Researcher: How does a small helical binder hold a site where greasy strand side chains lie among charged groups and a glycine-rich tail? The target is the molybdopterin synthase sulfur carrier subunit from Steinernema, and the binder has 78 residues.

Target: MAAERIEVTVLLFGKAKELAGSDQATVTLDSVISYSDLKKTIFESIEGLAPIKSSCMLAVEQNYLTHDDLEIHLRPTSELAVIPPLSGG

Starting binder: PPGESPGERRERDRARLGTPRLVIAYLQDGLAAVDRPSEQFAREVYSMASDAADMARGIRQPRAVRQAEAIMRYVLAN

In silico complex, binder last:
Amino acid sequence: MAAERIEVTVLLFGKAKELAGSDQATVTLDSVISYSDLKKTIFESIEGLAPIKSSCMLAVEQNYLTHDDLEIHLRPTSELAVIPPLSGG
Amino acid sequence: PPGESPGERRERDRARLGTPRLVIAYLQDGLAAVDRPSEQFAREVYSMASDAADMARGIRQPRAVRQAEAIMRYVLAN
């Protein structure tokens, strides 16, 4: 059974905000999704973000997501965050 | 948003309350891990702290605003 398609708010910080030209965007997503597909969808849907996809972290509800998150459950009230890394140099 | 129930709005507001704190904690950890931050690192910290402060103001988290602004002042001074 296919997951429902929902619209979720993505909050954008630092370089991600600069490249997107906004501090947030709405992205249509499957309500049940893997980290890999979630990241792909977010960075393909928001113009300007593709170049920094590999370097950014994602978070939901105060938790950073990792490649180990194979089944993420989202609701229309969920808020995602794109957080660029600190470069250190 | 149109069509959102009061319960859904409260749930969304609760989820938002944590995002500025998560960013602030990340920035504090990053600053603590670096002895002498580069100019690029300091700009990145400042930018994200400013964004966290703006969000915290929008959701009325004055403690988070003060924490984010303290980070901004620190990197400007150093």

Modeller: It has to cover nonpolar surface while accommodating the polar groups around it, here using its first two helices. All structures and binding effects are computed, and none of these binders has been made or measured.

Researcher: What happens to binding with Y26V, in helix 1?

Modeller: It is predicted to deteriorate sharply. Y26 lies against target M57, I83 and L86 and hydrogen-bonds to the L86 backbone. Valine touches only target Y64, and is probably too short to span that hydrophobic patch. The starting design remains the parent sequence.

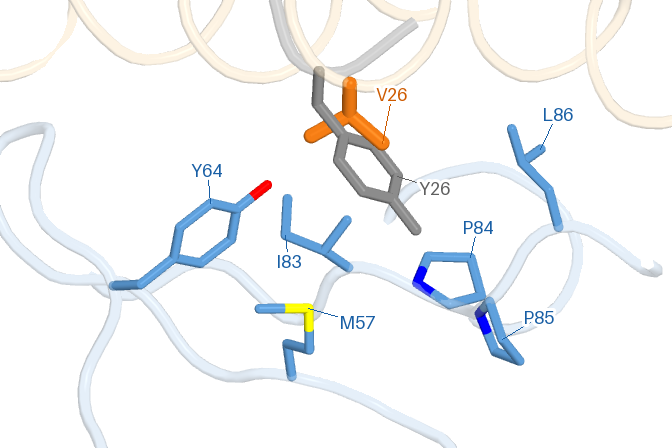
Y26V near target M57, Y64, I83 and L86, with the old side chain gray, the new one orange and target residues blue. These views use one predicted model apiece and draw its polar contacts as dashes; some don't hold up in repeat predictions, and the text doesn't count them.

Researcher: How would you classify E8D/Q40E/M48I?

Modeller: As neutral in the predictions, so it is not kept. In helix 1, D8 loses target T77. In helix 2, E40 meets target G88 instead of grazing S87, while I48 keeps target P84 but gives up F13 and L86. New contacts elsewhere, including a hydrogen bond from binder Y26 to the target P84 backbone, may compensate.

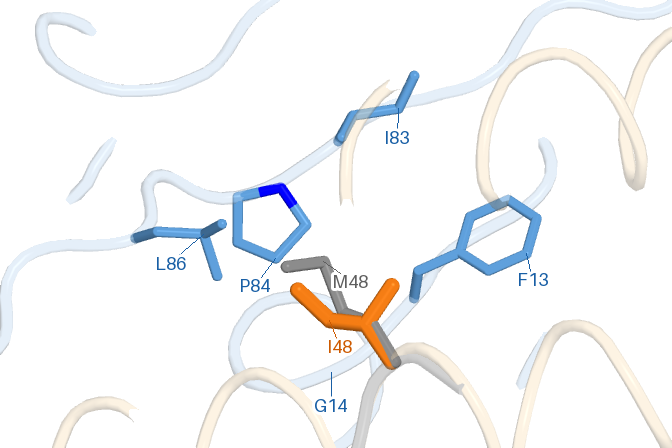
M48I beside target F13, P84 and L86.

Researcher: How does F41Y/E44P/V45S, all in helix 2, compare with the parent sequence?

Modeller: It is predicted to underperform badly and is dropped. F41 and V45 cover target L86, F41 also meets G88, and E44 hydrogen-bonds to S87. The variant has no reliable modelled placement, so its contacts are unknown. Proline may disrupt the helix and serine removes nonpolar surface, but the effects cannot be separated.

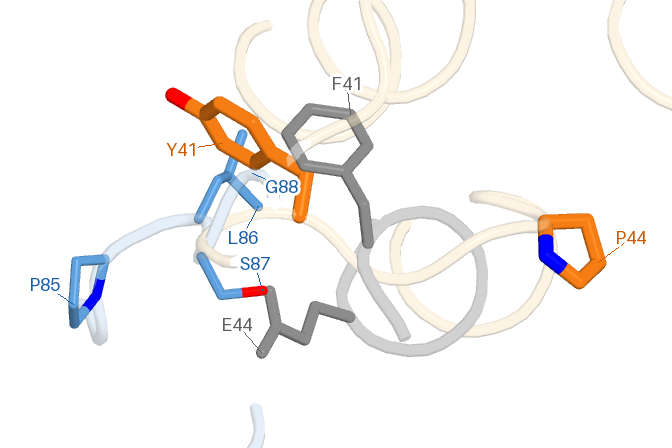
F41Y and E44P laid onto the earlier design's pose, beside target L86, S87 and G88.

Researcher: Will the target be bound less tightly after T19I, in helix 1?

Modeller: No, more tightly, by prediction. Isoleucine keeps threonine's contacts with target L11 and F13 and adds E61, E79 and A81, while binder L22 gains a backbone hydrogen bond to target Y64. A larger, wholly nonpolar side chain with the same branching probably fills this space better. This becomes the parent sequence.

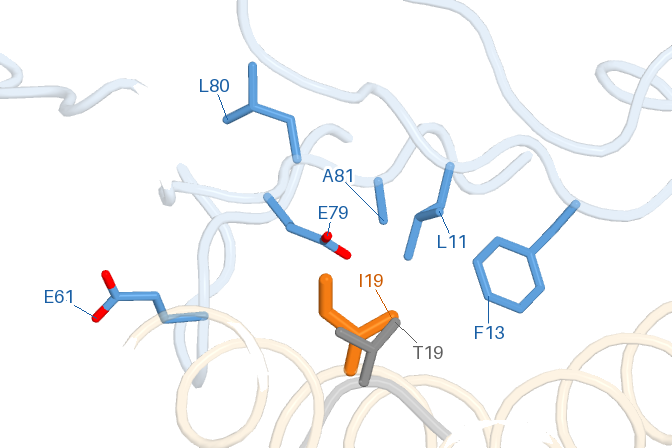
T19I among target L11, F13, E61, E79 and A81.

Researcher: What does P20L/R21E/A77Q do to binding?

Modeller: It is predicted to improve greatly. None of the old residues has a steady target contact. In helix 1, L20 now rests against target F13 and E21 hydrogen-bonds to target Q62, while Q77 in helix 3 makes no lasting contact. Binder I19 adds target L80 and a backbone hydrogen bond with E61, though binder M48 loses target L86. Removing proline may also steady the helix, but no replacement can take sole credit. All three enter the parent sequence.

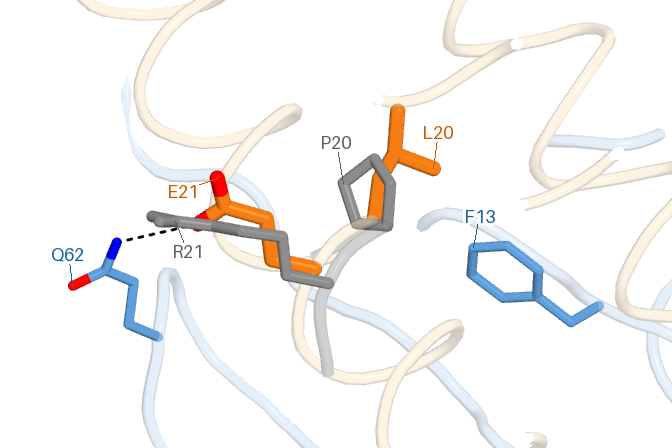
P20L and R21E with target F13 and Q62.

Researcher: Is I19H affinity-enhancing, affinity-reducing or neutral?

Modeller: Affinity-reducing, as modelled. Histidine hydrogen-bonds to the target E61 backbone and reaches A59 and V60, but leaves L11 and F13. The polar ring seems a poor substitute for that hydrophobic contact, and I19 stays.

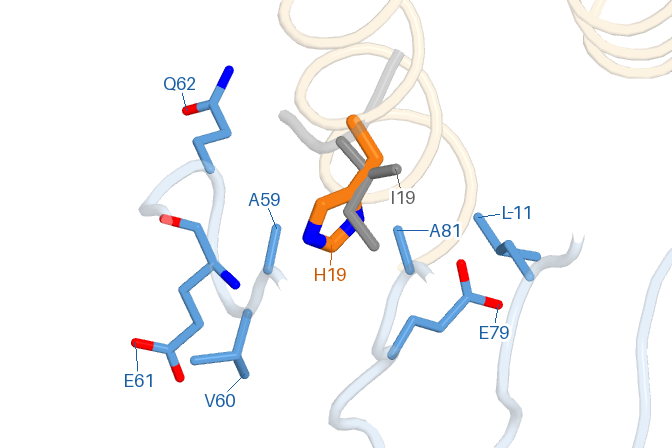
I19H near target L11, A59, V60 and E61.

Researcher: How does A15G/I19M/L27Y, in helix 1, measure up?

Modeller: It is predicted to fall far below the parent sequence. G15 loses target E79, M19 leaves target L11 and F13 for A59 and V60, and Y27 only brushes target L86, which leucine contacted firmly. Glycine may also loosen the helix. None is retained.

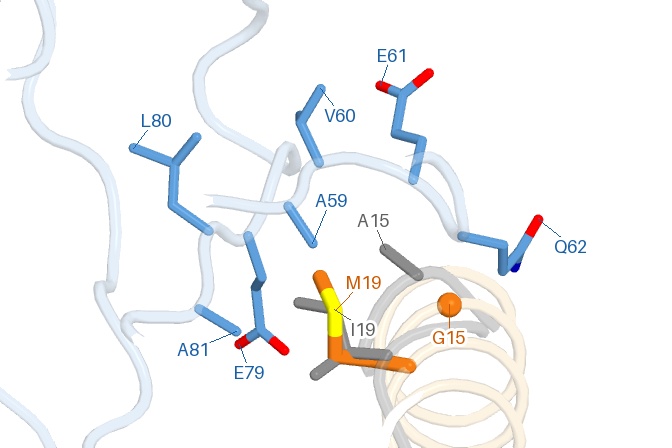
I19M and A15G near target A59, V60, Q62 and E79.

Researcher: Does G18D/I19N/L22H, also in helix 1, weaken the hold?

Modeller: Yes, the predicted hold is weaker, so the parent sequence stands. Where glycine made little contact, D18 puts a negative charge beside target E61. N19 hydrogen-bonds to the backbone of target E61 and E79 but loses L11 and F13. H22 stays against target Q62, N63 and Y64, bonding to the E61 and N63 backbone instead of Y64. The new bonds apparently cannot offset repulsion and lost nonpolar contact.

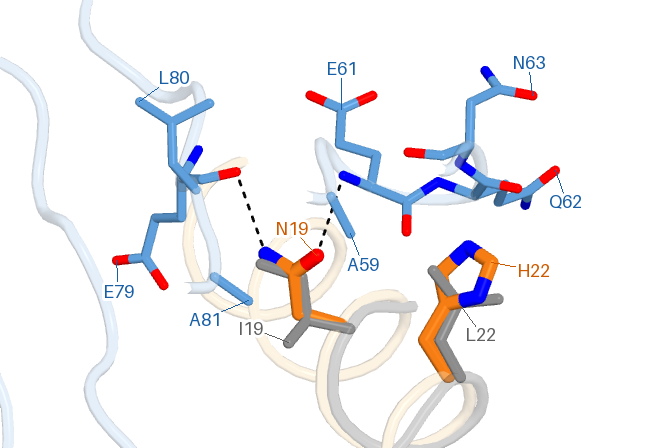
I19N and L22H near target E61, Q62, N63 and E79.

Researcher: What happens with E11K/D51Q/M55K?

Modeller: Predicted binding stays level, and nothing is carried forward. K11, in helix 1, loses the salt bridge to target R75 and the hydrogen bond to T77. In helix 2, Q51 gives up the bridge to target K17 but adds a bond to the L12 backbone. K55 loses target F13 while pairing with D23 and hydrogen-bonding to Q24. These exchanges may roughly cancel.

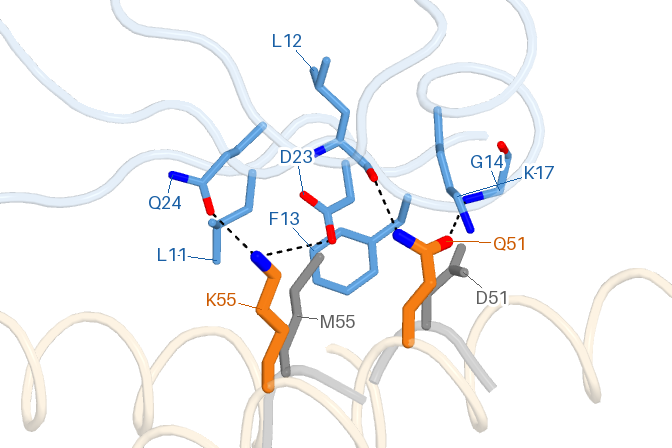
D51Q and M55K near target L12, F13, K17, D23 and Q24.

Researcher: Where would you class L20I/S47D/M55L?

Modeller: As neutral, by prediction. I20 loses target F13, D47 in helix 2 loses serine's faint contact with target G14, and L55 keeps target L11 and F13 but not D23. Other binder residues still cover F13, which may cushion the loss. The parent sequence is unchanged.

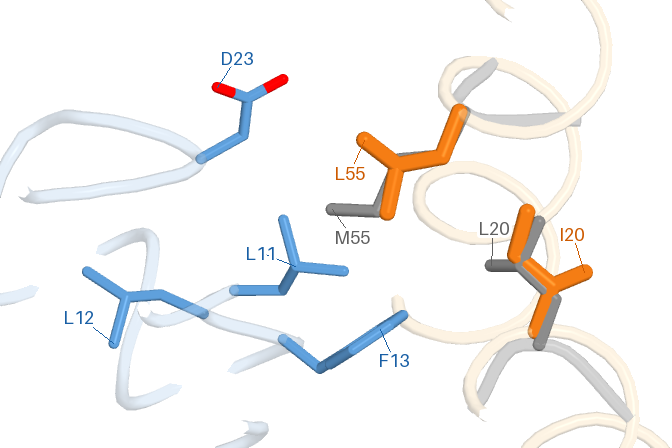
M55L and L20I near target L11, F13 and D23.

Researcher: How does E11D alone compare?

Modeller: It is expected to match the parent sequence, which stays. The shorter acid still touches target T77 but loses the hydrogen bond to it and the salt bridge to R75. Those bonds probably contribute little, perhaps because water competes for them.

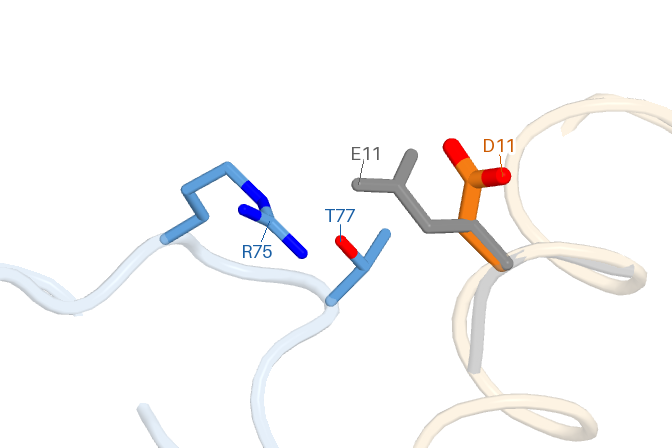
E11D beside target R75 and T77.

Researcher: Is the target held less tightly after I19L/V45F/M55I?

Modeller: Yes, less tightly in the predictions, and the variant is set aside. L19 moves from target L11 and F13 toward A59 and V60. F45 meets target L86 as valine did, and I55 keeps target F13 but loses L11 and D23. Shape may matter at binder position 19 as well as hydrophobicity, although leucine is not isolated here.

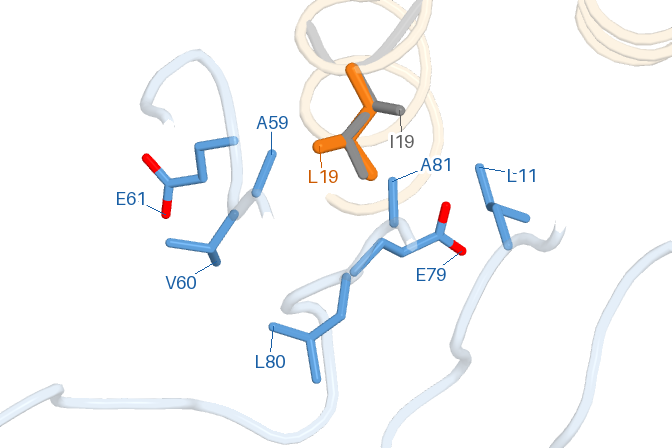
I19L among target L11, A59, V60 and A81.

Researcher: What becomes of binding with E8W/L22R/M48L?

Modeller: It is predicted to deteriorate, so none is adopted. W8 still touches target T77, and L48 retains target F13 and P84. R22 stays against target Q62 and Y64 but loses N63 and the backbone hydrogen bond to Y64. A long, charged side chain may suit that loop less well, though the other replacements could contribute.

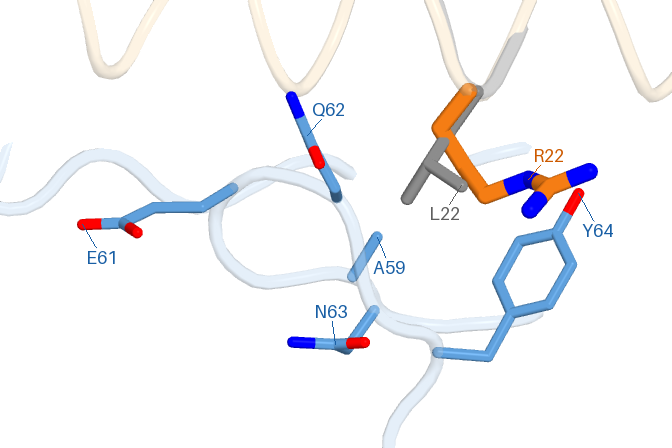
L22R beside target Q62, N63 and Y64.

Researcher: How would you classify Y26F?

Modeller: As neutral for predicted affinity, so tyrosine stays. Phenylalanine keeps target M57, I83 and L86 but loses the hydrogen bond to the L86 backbone, and binder L22 loses its bond to target Y64. Set beside the valine result, this suggests the ring matters more than the hydroxyl.

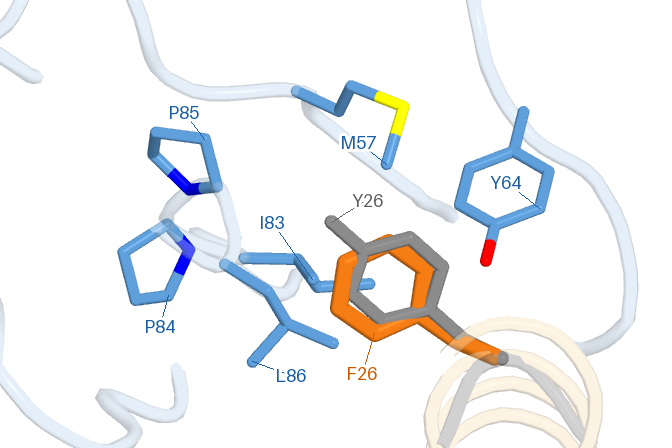
Y26F against target M57, I83 and L86.

Researcher: How does E11W/R16F/V45L fare against the parent sequence?

Modeller: It is predicted to do far worse and is discarded. W11 touches target T77 without glutamate's polar bonds, and L45 keeps target L86. F16, in helix 1, retains target L11 but loses arginine's salt bridge to E79. Since E11D sheds its bonds without penalty, losing R16 is a plausible cause, though the added bulk could also matter.

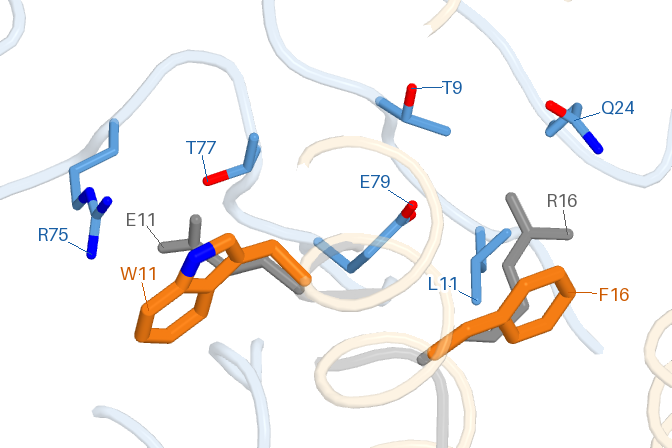
R16F and E11W near target L11, R75, T77 and E79.

Researcher: Will E11M/L27T/E44D loosen binding?

Modeller: No, it is predicted to be about as tight, and the parent sequence stays. M11 keeps only a touch on target T77, and T27 merely grazes target L86. D44 keeps the hydrogen bond to the target S87 backbone, loses the one to its side chain and gains contact with L86, perhaps offsetting the smaller T27.

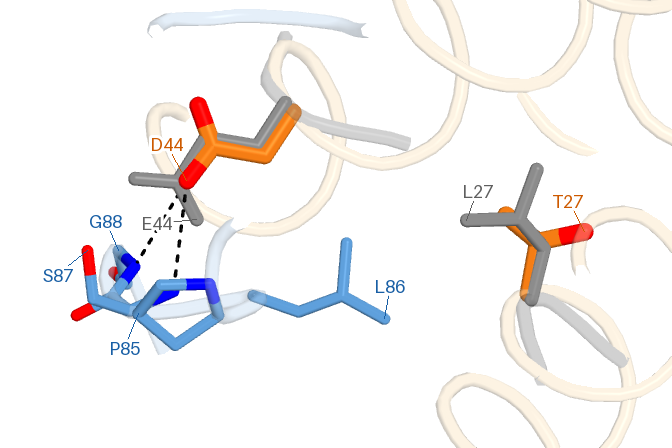
E44D and L27T beside target L86 and S87.

Researcher: What happens to binding with E8M/Y26I/M48I?

Modeller: It is predicted to weaken, so this variant is not kept. M8 and I48 preserve their predecessors' contacts. I26 touches target Y64 and I83 but loses M57 and L86, and binder L22 loses target Y64. As with valine, the missing ring is a likely explanation.

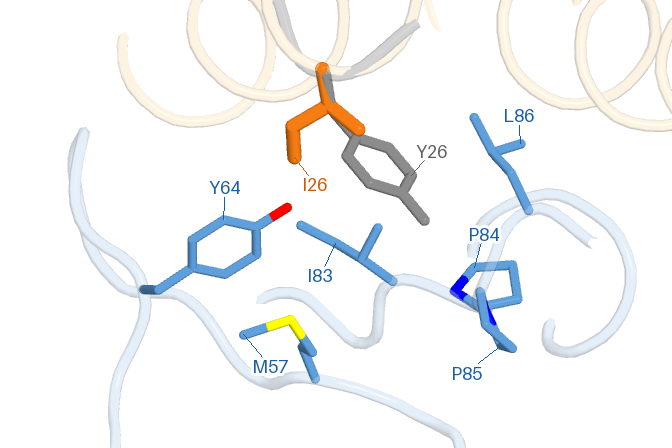
Y26I near target M57, Y64, I83 and L86.

Researcher: Which design is best overall?

Modeller: The one carrying T19I/P20L/R21E/A77Q, predicted to bind far better than the start, with a confidently modelled interface.

Final binder: PPGESPGERRERDRARLGILELVIAYLQDGLAAVDRPSEQFAREVYSMASDAADMARGIRQPRAVRQAEAIMRYVLQN

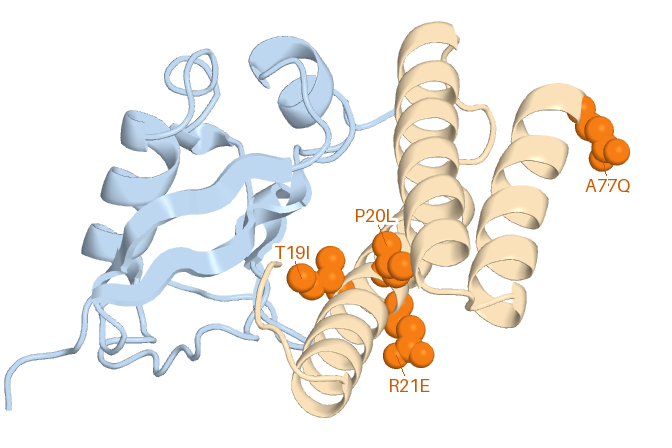
The final complex, with the target pale blue, the binder pale orange and side chains that differ from the start as orange spheres.

Researcher: What does this target want from a binder?

Modeller: The predictions favor isoleucine at binder position 19, against target L11 and F13, and an aromatic ring at 26, spanning target M57, I83 and L86. They favor L20 and E21, facing target F13 and Q62, as part of a combined change. On evidence from grouped replacements, they also support keeping R16 opposite target E79, L22 along the target's Q62 to Y64 loop, and F41, E44 and V45 against its tail, with aspartate tolerated at 44. Binder positions 11, 51 and 55 appear more permissive.

They disfavor valine or isoleucine at 26, and replacements at 19 that abandon target L11 and F13, even when hydrogen bonds are gained. More tentatively, they argue against an acid at 18 beside target E61, and against introducing glycine or proline into the contacting helices.